The site on this Streptomyces type II toxin-antitoxin system HicA family toxin is mostly charged and polar: a helix bearing lysines and a glutamate runs into an acidic loop, with only a few nonpolar side chains between them. Water already solvates such groups well, so a binder has to replace the hydrogen bonds it displaces while finding some nonpolar surface to bury.

The target sequence is: MKRRDLMKRLKQIAAEKEVDFTGPEGSGRGRHETYKIGAVKVHVPRHSEIAEGTAESIIRTAVSTPSSRAKKGRTE

The starting binder is a 123-residue nanobody: QVQLQESGGGLVQPGGSLRLSCAASGFTSNDYYMYWVRQAPEKGLEWVSTIYRKDGDIYYKDSVKGRFTVSRDNAKNTLYLQMNSLKPEDAAQYYCAKGNKYTFGFGREFDSRGQGTQVTVSS

Modelled complex:
């Protein structure tokens, strides 16, 4: 999976959950960049091509993020 | 001053189409995340769509994908929302909103939004 496509997918997930997508955090050294989807951290490899299993794991972590609507919209 | 003015709302039948416009002034809309959001009676604001800068990154709420299309006319500093195959659940006051330059995605807070335009879907 292209890193650009993974990043677009993560932003879509954040938007659906109506939480912020922020980052990268930290120095920018190392093989990964850390982003936040709401309060949940994901660690994204820097290289342009990301192994399918790695991308799927990152997406699964992002999907587990609590939606702000679930916390705020509880009434009818 | 930053201003956003929505227009193009109205009454349509289910399955119908509308094209909303958002005229921006006081800033260059292409420099910011721009949003379509909506509010139905007794509900909070709901995210519909995001467009970032030069069009390359457009995001849609899953329930409107394939039915709604966002576009931008930079010469007119105007954002559009083409809404096709409208459903009763799409009925709402629709707002165009200006985000900031630095945050991808969003919470439900915006720098600015217009007064909105009403979309009513009824038989």
């Amino acid at each position: 999976m292209k890193r650009r496509d993974l990043m677009k997918r993560l932003k879509q997930i954040a938007a659906e959950k109506e939480v912020d997508f922020t980052g990268p955090e930290g120095s920018g050294r190392g093989r990964h960049e850390t982003y936040k989807i709401g309060a949940v951290k994901v660690h994204v490899p820097r290289h342009s091509e990301i192994a399918e299993g790695t991308a799927e794991s990152i997406i699964r972590t992002a999907v587990s993020t609590p939606s702000s609507r679930a916390k705020k919209g509880r009434t009818e | 001053q930053v201003q956003l003015q929505e227009s193009g709302g109205g009454l349509v039948q289910p399955g119908g189409s509308l094209r909303l416009s958002c005229a921006a002034s006081g800033f260059t809309s292409n420099d910011y995340y721009m949003y379509w959001v909506r509010q139905a009676p007794e509900k909070g604001l709901e995210w519909v769509s995001t467009i970032y800068r030069k069009d390359g990154d457009i995001y849609y709420k899953d329930s409107v994908k394939g039915r709604f299309t966002v576009s931008r006319d930079n010469a007119k500093n105007t954002l559009y929302l083409q809404m096709n195959s409208l459903k009763p659940e799409d009925a709402a006051q629709y707002y165009c909103a200006k985000g900031n330059k630095y945050t991808f995605g969003f919470g439900r807070e915006f720098d600015s939004r217009g007064q909105g335009t009403q979309v009513t879907v009824s038989s």

The structures are models, and every effect on binding is a computed judgement of the predicted interface, not a measurement. Numbering runs sequentially along each chain, without an antibody scheme.

At the start, the binder's CDR2 and neighbouring framework, including W47, lie along the target helix from K8 to E16. CDR3 follows the target loop, where binder F104 and F106 pair their backbones with target F21 and V19. All changes below are in the binder, each variant being made from the best design so far, the incumbent.

## Variant 1: D57E and T103S

In CDR2, D57 forms a salt bridge with target K8, while in CDR3, T103 rests against target D20. Lengthening the acid and removing the threonine methyl lowers predicted affinity, so the starting design stays. The variant cannot be placed reliably on the target, which leaves no contacts to explain the loss.

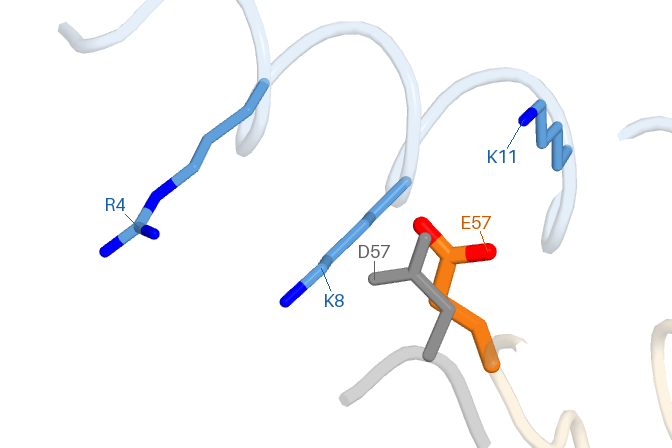
D57E near target R4, K8 and K11, with the old side chain gray, the new one orange and target residues blue. Here and below, any dashes link polar atoms that lie close in one sampled model; the description keeps to bonds found in a majority of the models.

## Variant 2: R53A and T103S

T103, which touches target D20, again becomes serine, now alongside the truncation of R53, a CDR2 residue with no lasting target contact. Predicted affinity increases, and both changes are kept. S103 lies against target T22, and binder F106 gains a backbone hydrogen bond with D20. CDR3 may settle more closely onto the loop, though this comparison cannot divide the credit.

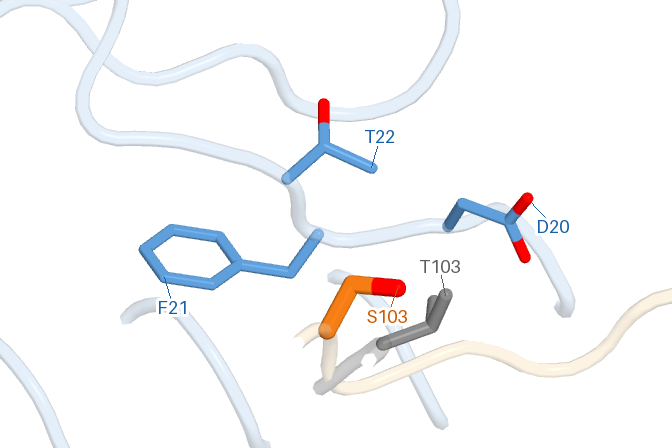
T103S beside target D20, F21 and T22.

## Variant 3: D57E

In the incumbent, D57 pairs with target R4 and K8. With glutamate here, predicted affinity is higher, and the change carries forward. E57 bridges to target K11 instead, which its extra methylene probably helps it reach. This design differs from variant 1 only by R53A, so removing that arginine helps in this setting, apparently indirectly.

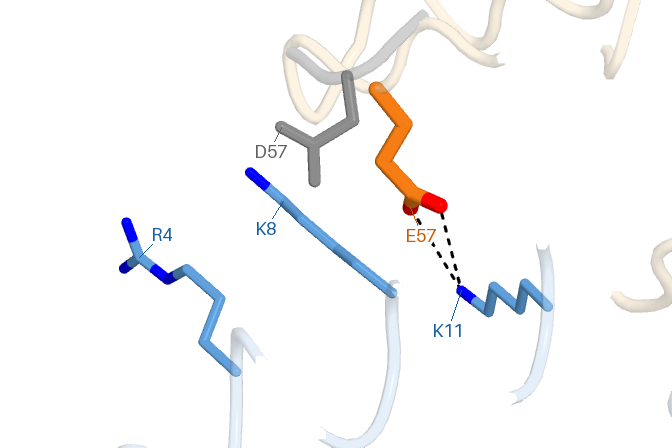
D57E with target R4, K8 and K11.

## Variant 4: Y59K

Y59 in CDR2 lies across target K8, K11 and Q12. Replacing it with lysine decreases predicted affinity sharply, and the incumbent stands. No dependable binding geometry emerges. The ring probably covers the aliphatic parts of those helix side chains, whereas lysine offers no flat face and brings positive charge beside two target lysines.

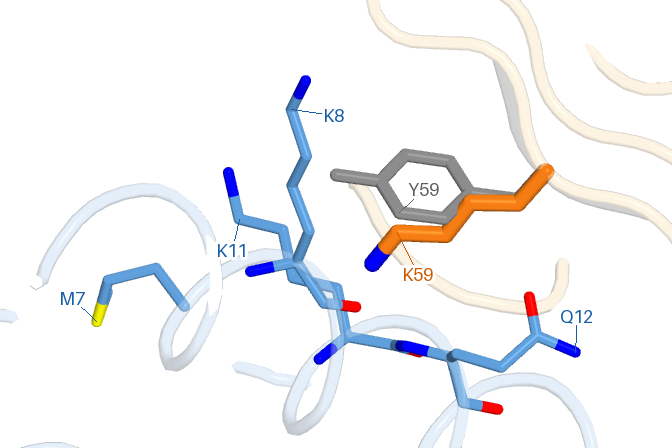
Y59K, laid onto the earlier design's pose, with target M7, K8, K11 and Q12.

## Variant 5: R108H and E109G

Neither R108 nor E109 in CDR3 engages the target consistently. Exchanging them for histidine and glycine raises predicted affinity, giving a new incumbent. H108 sits against target D20 and makes both side-chain and backbone hydrogen bonds with it, while G109 stays out of contact. Those bonds are a plausible reason, but the glycine could also help by freeing the backbone or removing an acid near an acidic loop.

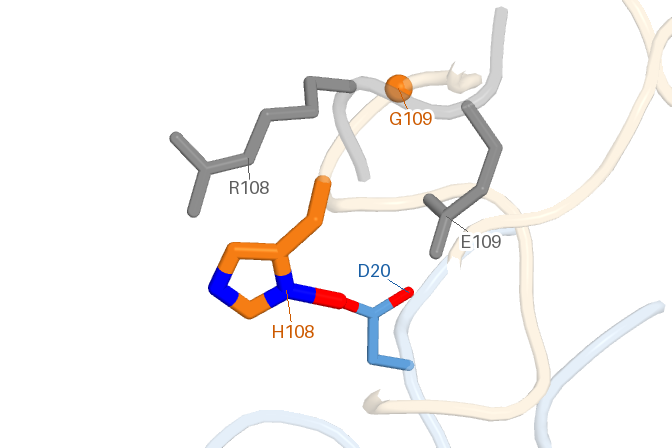
R108H and E109G near target D20, with the old binder laid onto the new pose.

## Variant 6: Y59N and F104Y

Y59 covers target K8, K11 and Q12. F104 nestles among target K11, A15 and F21 and pairs its backbone with F21. With asparagine and tyrosine in their places, predicted affinity is much lower, and neither is kept. The binder's placement becomes uncertain. Losing the ring at 59 would fit variant 4, although a hydroxyl in the largely nonpolar surroundings of 104 may also cost something.

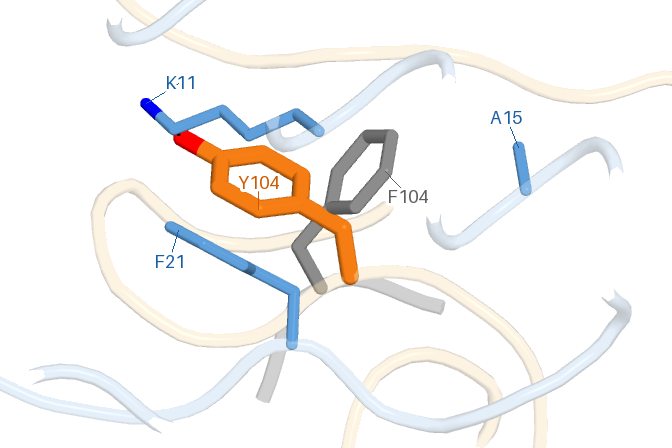
F104Y among target K11, A15 and F21.

## Variant 7: E57D and H108Y

This variant shortens E57, the partner of target K11, and replaces H108, which hydrogen bonds to target D20. Predicted affinity decreases. D57 turns to target R4, and binder Y33 loses its hydrogen bond to K11. Y108 keeps the backbone bond and contact with D20 but lacks the side-chain bond. Either loss could matter; the one around K11 agrees with variant 3.

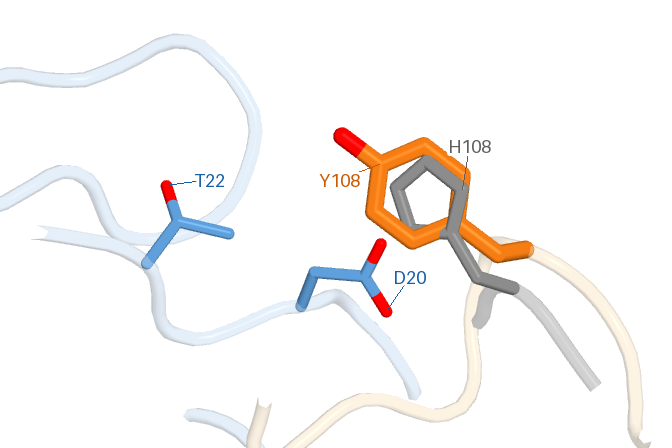
H108Y beside target D20 and T22.

## Variant 8: G105Y

G105 in CDR3 only grazes target V19 and D20. A tyrosine here gives lower predicted affinity, so the glycine stays. The ring does reach D20, but binder H108 loses its backbone hydrogen bond to that residue. The added bulk seems to disturb the way CDR3 wraps the aspartate.

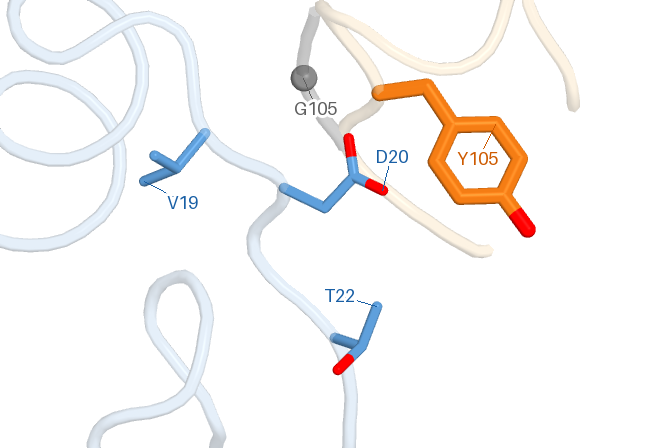
G105Y near target V19, D20 and T22.

## Variant 9: E57W and G105W

Tryptophans replace both E57, with its salt bridge to target K11, and G105, which skims target V19 and D20. Predicted affinity falls steeply. The binder adopts a different pose, with W57 spread over target K8, K11, Q12 and A15 and hydrogen bonded to Q12, and W105 touching and hydrogen bonding to D20. These new contacts apparently fail to repay the loss of the salt bridge and the earlier fit.

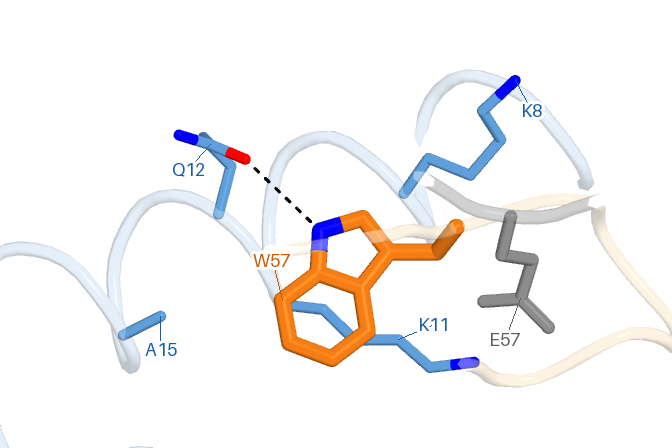
E57W with target K8, K11, Q12 and A15.

## Variant 10: F104Y and G105P

F104 contacts target K11, A15 and F21, and its neighbour G105 lies just at the edge of V19 and D20. The tyrosine and proline pair has lower predicted affinity than the incumbent. Y104 loses the A15 contact and the backbone pairing with F21, P105 makes no persistent contact, and binder F106 and H108 lose their hydrogen bonds to D20. Proline may impose an unsuitable backbone shape, or the hydroxyl may displace the ring.

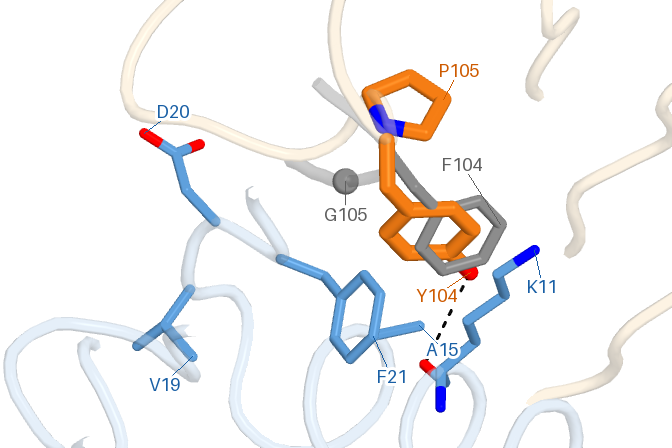
F104Y and G105P with target K11, A15, V19, D20 and F21.

## Variant 11: F106Y and H108Y

F106 leans on target E18, and both it and H108 hydrogen bond with target D20. When both become tyrosine, predicted affinity decreases greatly. Y106 still touches E18 but loses its backbone bond to D20, and Y108 again lacks the side-chain bond. A looser hold on D20 is a likely contributor, though these modest contact differences hardly explain so large a drop.

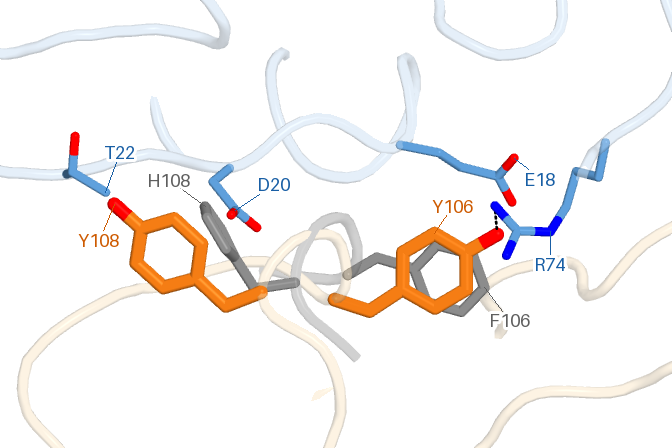
F106Y and H108Y near target E18, D20, T22 and R74.

## Variant 12: G105N and F106S

Small polar residues replace G105, which brushes target V19 and D20, and F106, which contacts target E18 and bonds with D20. Predicted affinity is lower, leaving the incumbent in place. N105 touches D20 and S106 retains E18, but binder positions 106, 107 and 108 all lose their hydrogen bonds to D20. As in variant 8, a side chain at 105 may unsettle the turn, although the serine could share the blame.

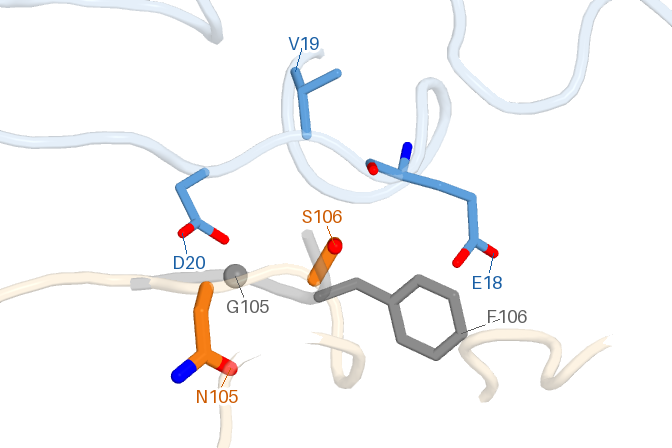
G105N and F106S beside target E18, V19 and D20.

## Variant 13: F106M and H108R

F106, against target E18 and bonded to D20, becomes methionine, while H108, also a D20 partner, returns to arginine. Predicted affinity increases, and this becomes the incumbent. Both positions keep their backbone bonds with D20, yet the E18 contact and the histidine's side-chain bond disappear, so the contacts do not explain the gain. Flexible methionine may fit the turn more easily, or arginine may complement the acidic loop at a distance.

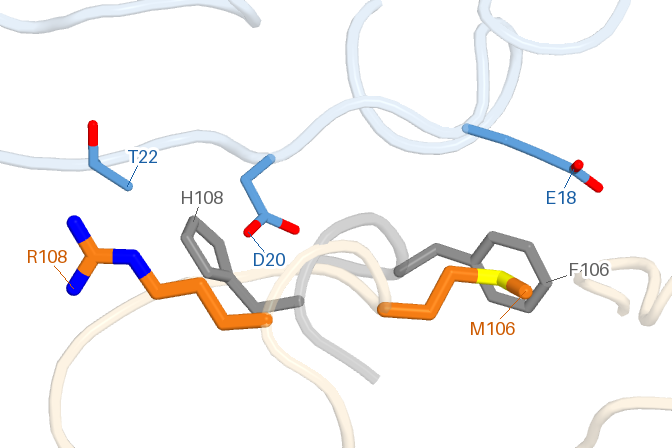
F106M and H108R near target E18, D20 and T22.

## Variant 14: F104Y and G107Y

F104 sits among target K11, A15 and F21, and G107 makes a backbone hydrogen bond with target D20. Tyrosine at both positions leaves predicted affinity far below the incumbent's. There is no trustworthy pose to inspect. A ring at 107 could crowd the turn, but F104Y has now appeared in three unfavourable pairs and may itself contribute.

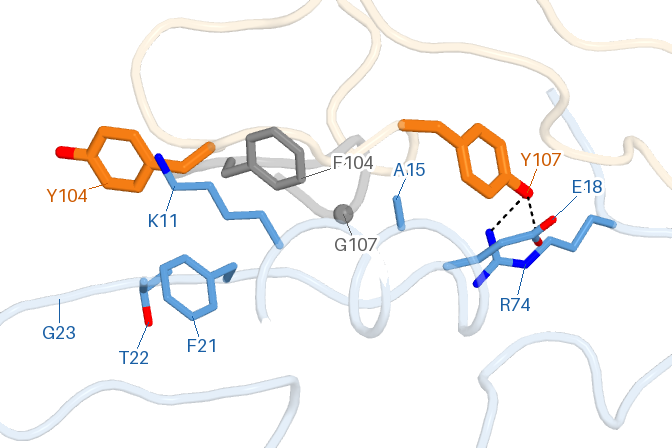
F104Y and G107Y with nearby target residues, including K11, A15, E18 and F21.

## Variant 15: D55W and F104W

D55 in CDR2 has no regular target partner, whereas F104 touches both the target helix, at K11 and A15, and the loop, at F21. Making both tryptophan brings a large decrease in predicted affinity, and no clear binding mode remains. The indole may be too big for the space at 104, though an indirect effect from 55 cannot be excluded.

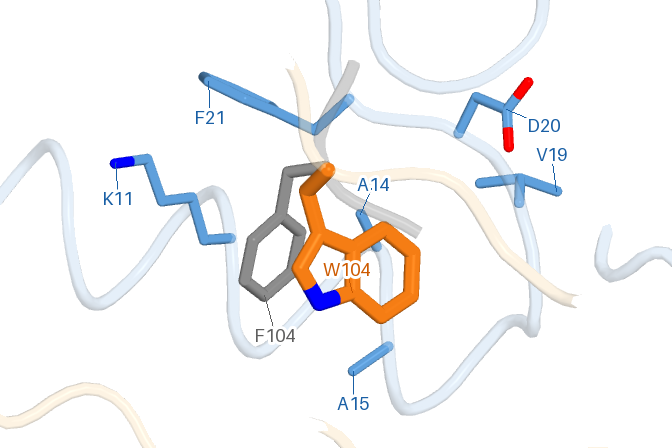
F104W among target K11, A14, A15, V19, D20 and F21.

## Variant 16: Y59T and S103Y

Y59 spans target K8, K11 and Q12, and S103 lies against target D20 in the incumbent. With threonine at 59 and tyrosine at 103, predicted affinity is far lower, and the incumbent is unchanged. As with every replacement of Y59, the binder cannot be positioned with confidence. That pattern points to the missing ring, although crowding at 103 is also possible.

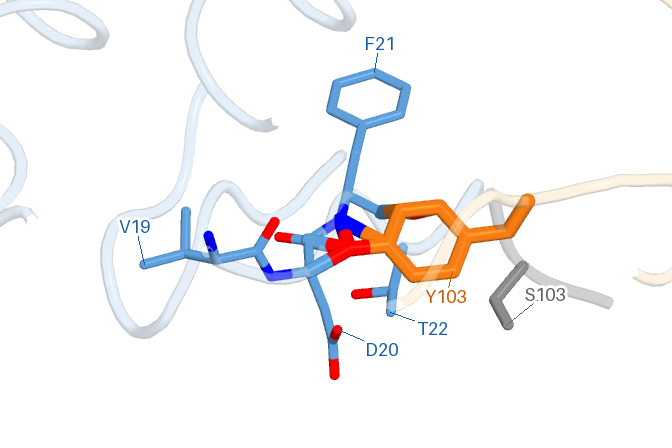
S103Y beside target V19, D20, F21 and T22.

## The resulting design

The best design overall is variant 13: QVQLQESGGGLVQPGGSLRLSCAASGFTSNDYYMYWVRQAPEKGLEWVSTIYAKDGEIYYKDSVKGRFTVSRDNAKNTLYLQMNSLKPEDAAQYYCAKGNKYSFGMGRGFDSRGQGTQVTVSS

It carries R53A, D57E, T103S, F106M and E109G, with position 108 back at its original arginine. Its predicted affinity is much higher than that of the start, and its modelled interface is moderately confident.

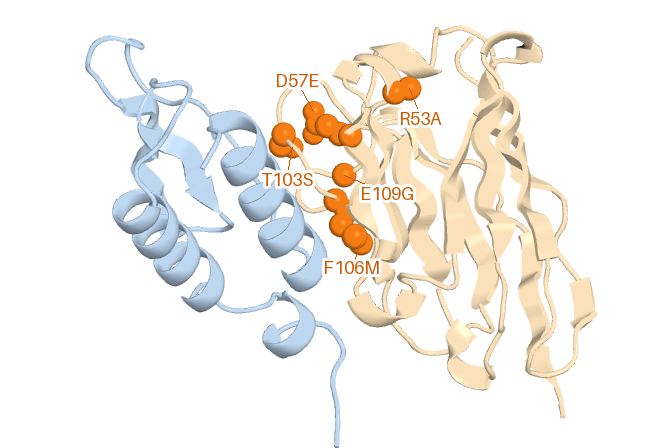
The whole final complex, with the target pale blue, the binder pale orange and side chains that differ from the start as orange spheres.

## What this target wants

Along the helix, the predictions favor an aromatic face with polar partners beside it. Binder Y59 covers target K8, K11 and Q12, while a glutamate at 57 and Y33 both engage K11. Alanine is preferred to arginine at 53, at least alongside E57 and S103. The binder's framework, including W47 against target A15, E16 and E18 and K61 paired with E16, adds contacts whose importance is untested.

Along the loop, the predictions favor phenylalanine at binder 104, spanning target K11, A15 and F21, and a turn at 106 to 108 that makes backbone hydrogen bonds with target D20. The preferred combination has a small serine at 103, glycines at 105, 107 and 109, methionine at 106 and arginine at 108, though most of these are tested only in pairs.

The changes to avoid, on these predictions, are removing the ring at 59, enlarging the one at 104, and filling the glycine positions at 105 and 107. At this site, preserving the backbone fit appears to be worth more than adding side-chain contact.